# Mutating a minibinder against an Arf-GAP domain

The target is an Arf-GAP domain-containing protein from Eumetazoa.

Target sequence: MATARKKQDEKNLKILRDLASQQHNKKCFDCGQRGPTYVNMTIGSFVCTSCSGILRGLNPPQRVKSISMTSFTPQEIEYLQGAGNEVCKKTWLGLWNSANNPEPESRDEQKVKDFMIQKYERRRWYIPPQQASVVASTAEAKPLKQLLGQDAPTLVVNTN

Starting binder: PRFRNFREIRRWIRRKYREGMRYRERGDYERAEEIMFEIMREWRRNYGSLSGLDKLLREIERE

Backbone model:
Amino acid sequence: MATARKKQDEKNLKILRDLASQQHNKKCFDCGQRGPTYVNMTIGSFVCTSCSGILRGLNPPQRVKSISMTSFTPQEIEYLQGAGNEVCKKTWLGLWNSANNPEPESRDEQKVKDFMIQKYERRRWYIPPQQASVVASTAEAKPLKQLLGQDAPTLVVNTN
Amino acid sequence: PRFRNFREIRRWIRRKYREGMRYRERGDYERAEEIMFEIMREWRRNYGSLSGLDKLLREIERE
């Protein structure tokens, strides 16, 4: 009984650490600091300890869990396996352009918080998940307008 | 001040982190999470931000 639960917790920790080491997840989604130690369960992102503290103070607060200190249900593990920082970038930063709105430095907590307020409270760059999937397809193949309407592939538009 | 130097707060954080791991092992995840919040609060109080805490916690986890 206790040994089986402890073994499952150890297995889950290994899964999460492997997820956190993946290319898009190895940097904190909110400040770019390497080696995330928390997950943002509200959106499925991997974040650092500093950003987890800031996220809890947003309005509304986001639900964060320590990878090493808490337990995860099979449903939570499956959720995180299907989410991650790449998915979050396509939704929560879907309209974001780094040239116009550079990410703040991780050591400047107030600027990180200000960026989070724009991102999460004001949804400044947000694209809903269903629409984000369509936009991503369009960027690779053809414009969204062409997907919704009947048209031939427009090579000029596809090379934009 | 509660901590006079980095060595004092690092020692305290190591002890608290291990206490949190013991709560986690007993299934008391709420108390383990509360310890993490206490660690964050004291670090921020001592240094003005949470910057640098992730590096220390990763070192402790490797021990």

Every structure and binding outcome here comes from computation, not experiment.

## Helix 2 and the start of helix 3

Round 1 changes Y to L at position 29 and S to P at position 49, which sharply lowers predicted binding. The variant cannot be placed reliably on the target. Binder Y29 normally hydrogen-bonds to target R5 and D9, which leucine cannot do, while proline would stiffen the loop beside target E109. Either could be responsible, and the starting design remains the template.

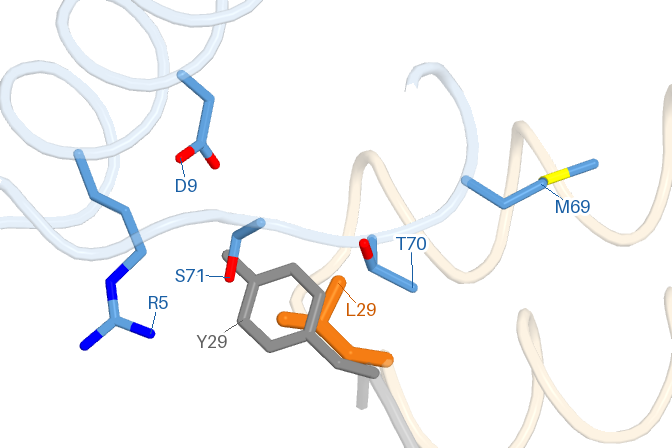
Y to L at position 29 near target R5, D9, T70 and S71, with the old side chain gray, the new one orange and target residues blue. Here and below, any dashes link polar atoms that lie close in one sampled model; the text follows the consensus of the predictions, so the two can differ.

The prediction for round 2, S to D's replacement at position 54, is a loss, with no dependable binding position. In the template, D54 on helix 3 hydrogen-bonds to target T37, T49 and S50. Going from D to S at position 54 probably leaves a side chain too short to maintain that network.

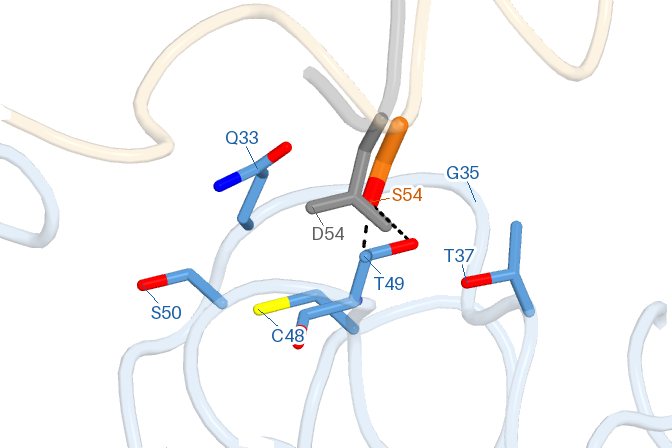
D to S at position 54, with target T37, C48, T49 and S50.

With A to G at position 32 and R to H at position 44, round 3 is predicted to recognize the target far more poorly. Its placement is uncertain. Glycine may loosen helix 2 near target M69, and histidine is a poor substitute in R44's salt bridge to target E109, but their effects cannot be separated.

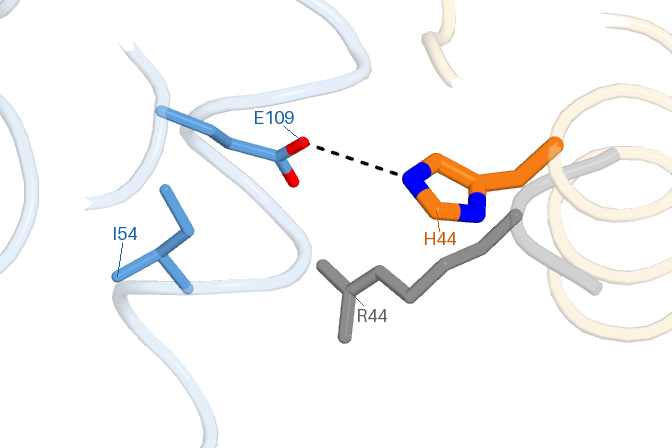
R to H at position 44, with target I54 and E109.

Round 4, F to K at position 37 plus L to F at position 53, is dropped for weaker predicted binding. The new residues keep the old partners, target R56 and T49 respectively, and binder E33 gains a salt bridge to R56. A lysine beside an arginine may be unfavorable, though the contacts do not settle the cause.

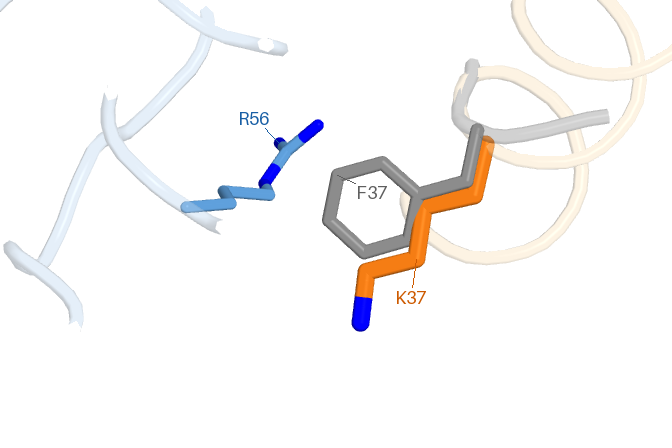
F to K at position 37, with target R56.

In round 5, D to E at position 54 reduces predicted binding. Glutamate retains a hydrogen bond to the backbone of target T49 but loses those to the T37, T49 and S50 side chains. The charge is unchanged, so the extra length seems to be the problem.

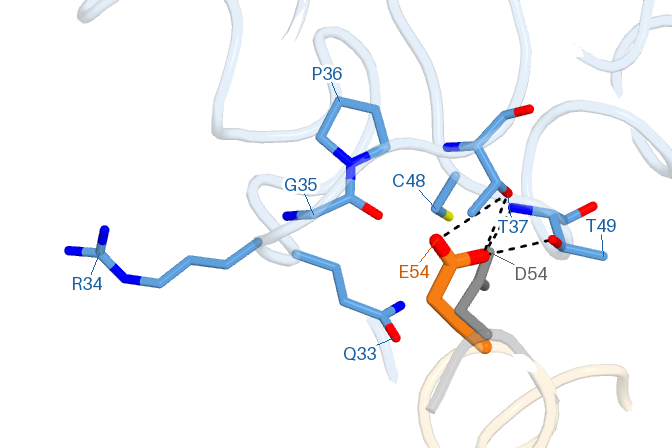
D to E at position 54, with target Q33, T37, C48 and T49.

## Around target M69

Round 6 changes R to Q at position 24, which lowers predicted binding and leaves the complex poorly defined. From helix 1, binder R24 lies against target S68 and M69 and hydrogen-bonds to the backbone of S68 and T70. Shorter, uncharged glutamine may hold that loop less well.

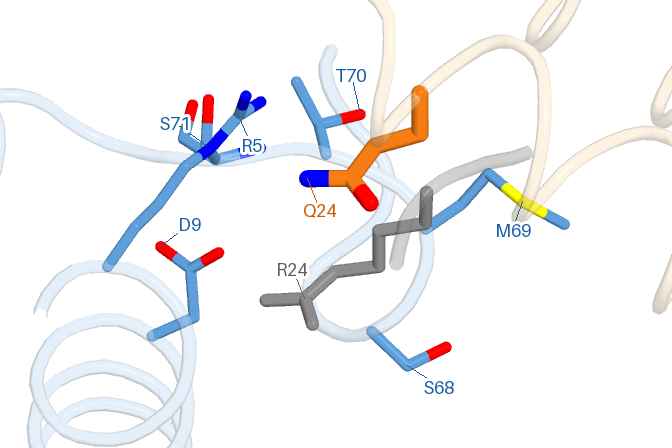
R to Q at position 24, with target D9, S68, M69 and T70.

For round 7, R to K at position 24 together with K to E at position 55, the prediction is a large gain. K24 keeps the hydrogen bond to the target S68 backbone, reaches acidic D9 and bonds to R5 through its own backbone. E55 just brushes target R34, whereas K55 had no lasting contact. Binder Y17 also gains a hydrogen bond to target R17.

Both charges suit their surroundings, but neither mutation can take the credit alone. The pair goes forward in the new template.

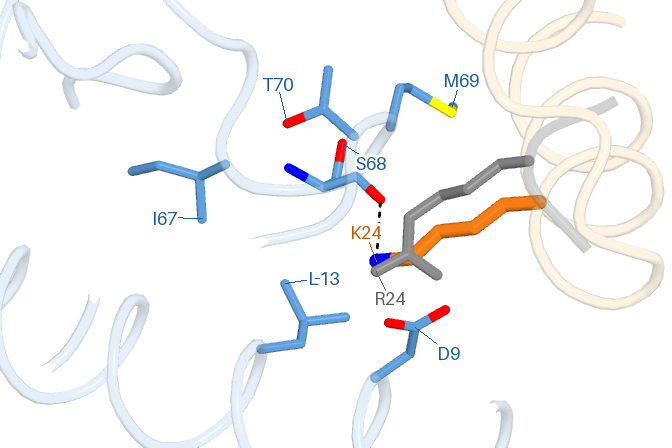
R to K at position 24, with target D9, S68, M69 and T70.

With A to M at position 32 in round 8, predicted recognition is much poorer. Methionine still touches target M69, but the binder shifts, and its Y17 loses hydrogen bonds to target R17 and S68. This spot on helix 2 appears to have little spare room.

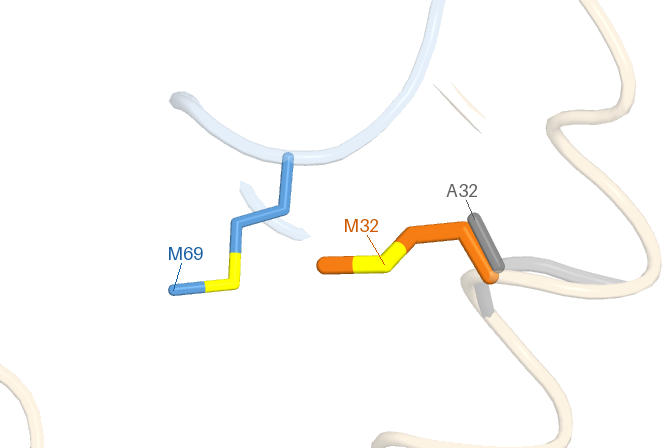
A to M at position 32 beside target M69, with the old binder laid onto the new pose.

Round 9, R to E at position 26, is set aside for weaker predicted binding. R26 only grazes target R5, and E26 has no regular partner. Elsewhere, binder Y17 loses its bond to target R17 and binder A32 leaves M69. The local contacts do not explain this result.

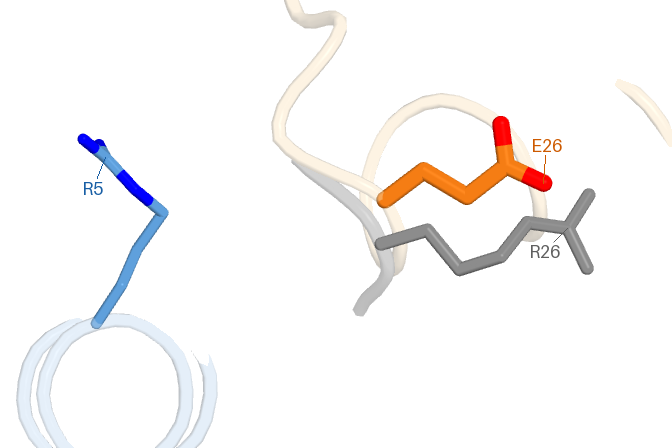
R to E at position 26, with target R5.

In round 10, M to Y at position 21 and M to Y at position 36 greatly reduce predicted binding. Both methionines rest against target M69. Y21 now meets target L13 instead, while Y36 keeps M69, adds Y38 and T49, and hydrogen-bonds to T37. Binder Y17 again loses target R17. The rings may crowd the interface, though either could be the cause.

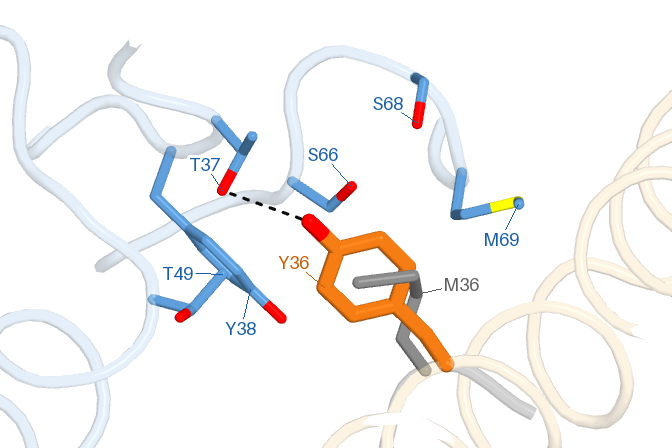
M to Y at position 36, with target T37, Y38, T49 and M69.

## Helix 3 against target T37 and T49

Round 11 changes L to T at position 57, which lowers predicted binding. Leucine leans on target T37, whereas threonine only skims T49, and binder D54 loses its bond to the T37 backbone. Leucine's greasy bulk may help seat this helix.

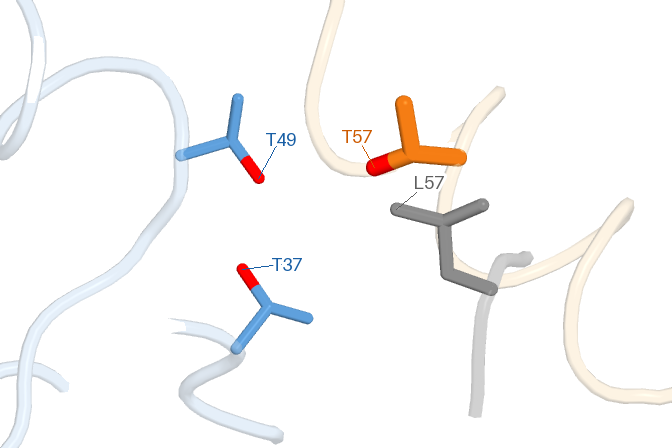
L to T at position 57, with target T37 and T49.

The prediction for round 12, D to Y at position 54, is a heavy loss, and no trustworthy complex emerges. A large ring probably cannot fit where aspartate nestles among target T37, C48 and T49.

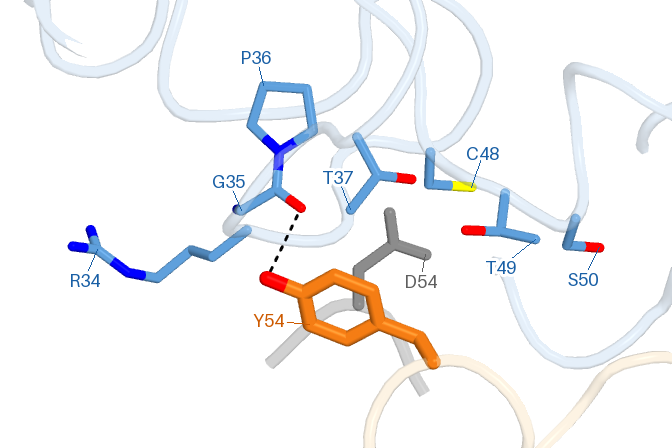
D to Y at position 54, with target T37, C48, T49 and S50.

Round 13 revisits D to E at position 54 on the current template, and predicted recognition is far poorer. Of aspartate's hydrogen bonds, glutamate keeps only the one to the target T49 backbone. Binder Y17 and E61 also lose contacts with target R17. Taken with serine and tyrosine, this suggests that both aspartate's length and its carboxylate matter.

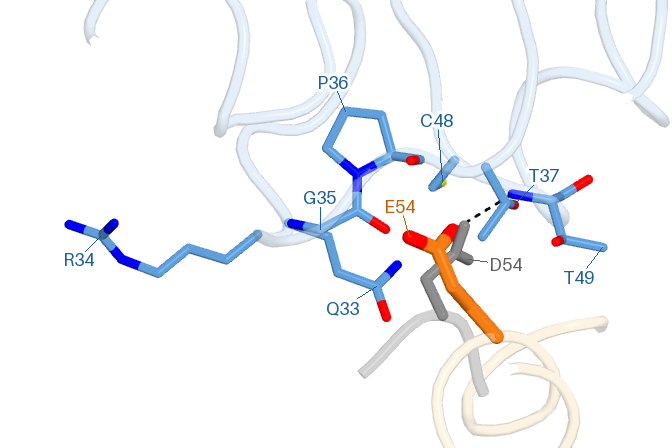
D to E at position 54 on the current template, with target G35, T37, C48 and T49.

## Target Y38 and the edges of the interface

Round 14, M to E at position 36, is a keeper, predicted to bind better. Glutamate preserves methionine's contact with target M69 and adds hydrogen bonds to target Y38 and S66. Binder M40 also meets Y38, and binder E61 bonds to target S68. A slim side chain with a polar tip seems well suited to these hydroxyl groups, and E36 joins the template.

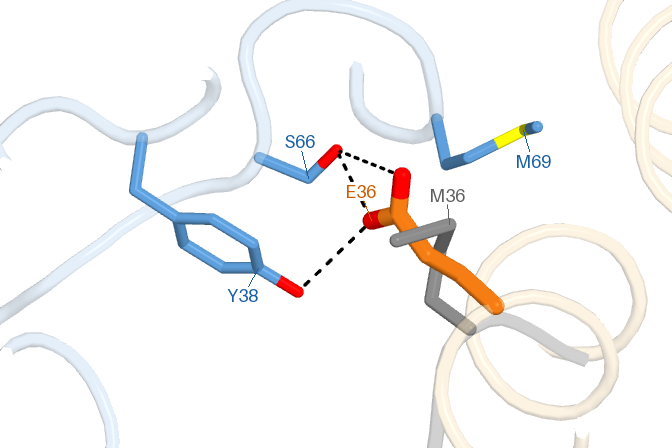
M to E at position 36, with target Y38, S66 and M69.

In round 15, K to I at position 24 with F to L at position 37 strongly reduces predicted binding. The binder's position becomes uncertain. Isoleucine has no amine for the backbone of target S68 and T70, and leucine offers no aromatic face to target R56. Either loss could matter.

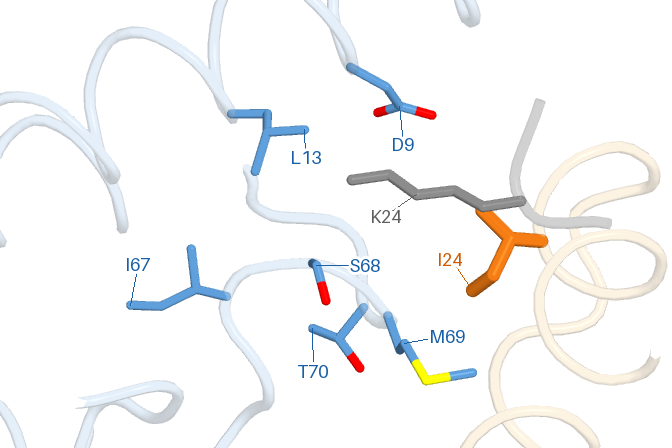
K to I at position 24, with target D9, S68, M69 and T70.

Round 16 changes E to Y at position 25, which keeps predicted binding about steady. Tyrosine removes a negative charge near target E10 and lies against K6, D9 and E10, but binder Y29 loses its hydrogen bond to target R5. These effects may cancel, and the template keeps E25.

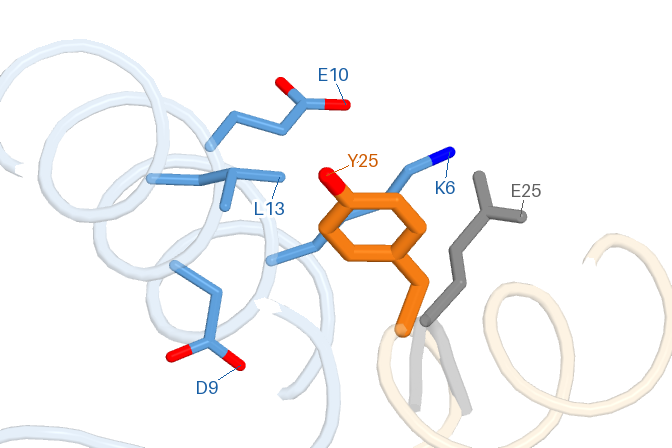
E to Y at position 25, with target K6, D9 and E10.

The prediction for round 17, S to E at position 49, is a loss. This binder loop residue trades a faint contact with target E109 for one with R107, and binder Y17 loses its bond to target R17. Repulsion from E109 could contribute, but the contacts leave the cause unclear.

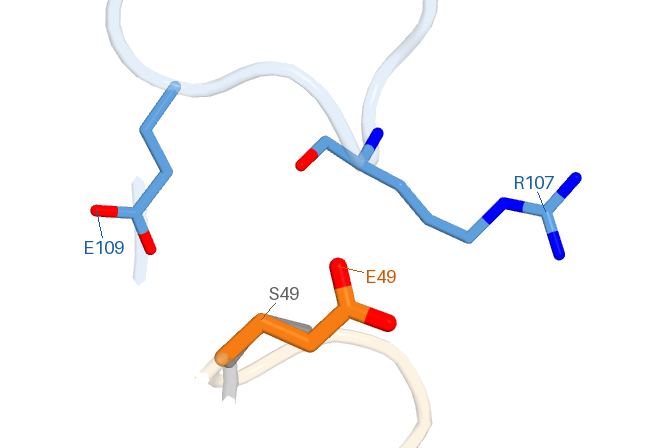
S to E at position 49, with target R107 and E109.

With K to E at position 24 in round 18, predicted recognition is much poorer, and the variant has no reliable placement. Glutamate would bring a negative charge toward target D9 and could not donate hydrogen bonds to the S68 and T70 backbone. As with glutamine, the result suggests that this site prefers a long, positive side chain.

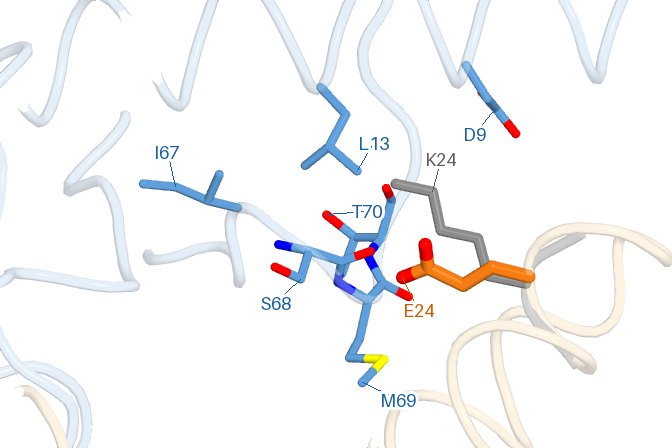
K to E at position 24 near target D9, S68, M69 and T70, with the variant laid onto the earlier design's pose.

## What this target wants

The best design overall comes from round 14 and carries R to K at position 24, M to E at position 36 and K to E at position 55. It is predicted to bind far better than the starting design, with a confidently modelled interface.

Final binder: PRFRNFREIRRWIRRKYREGMRYKERGDYERAEEIEFEIMREWRRNYGSLSGLDELLREIERE

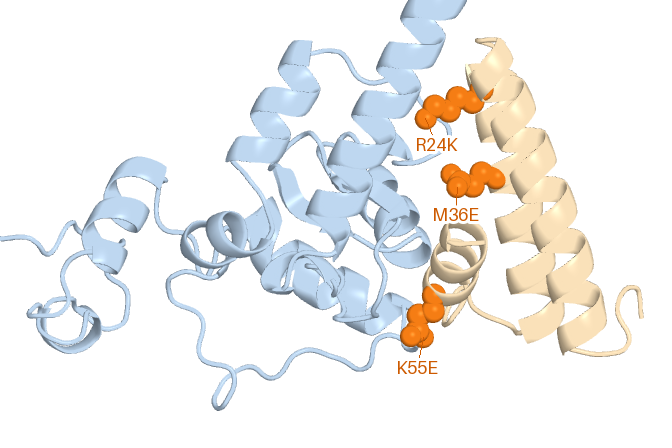
The final complex, with the target pale blue, the binder pale orange and side chains that differ from the start as orange spheres.

The predictions favor aspartate at binder position 54, hydrogen-bonded to target T37 and T49, with leucine nearby at 57. Around target M69, they favor a long, positive residue at 24, a small alanine at 32 and a glutamate at 36 that reaches target Y38 and S66. Lysine at 24 does best, though its gain comes paired with glutamate at 55, near target R34.

Binder Y17 and E61 engage target R17 and S68, and several weaker variants lose the bond between Y17 and R17. Binder M21, Y29, F37 and R44 also sit in the interface, against target M69, D9, R56 and E109 respectively, but are only mutated in pairs, so their individual value is unknown. Position 25 tolerates tyrosine.

The predictions argue against replacing D54, adding bulk at 32, removing the positive charge at 24, or placing threonine at 57 or glutamate at 26 or 49.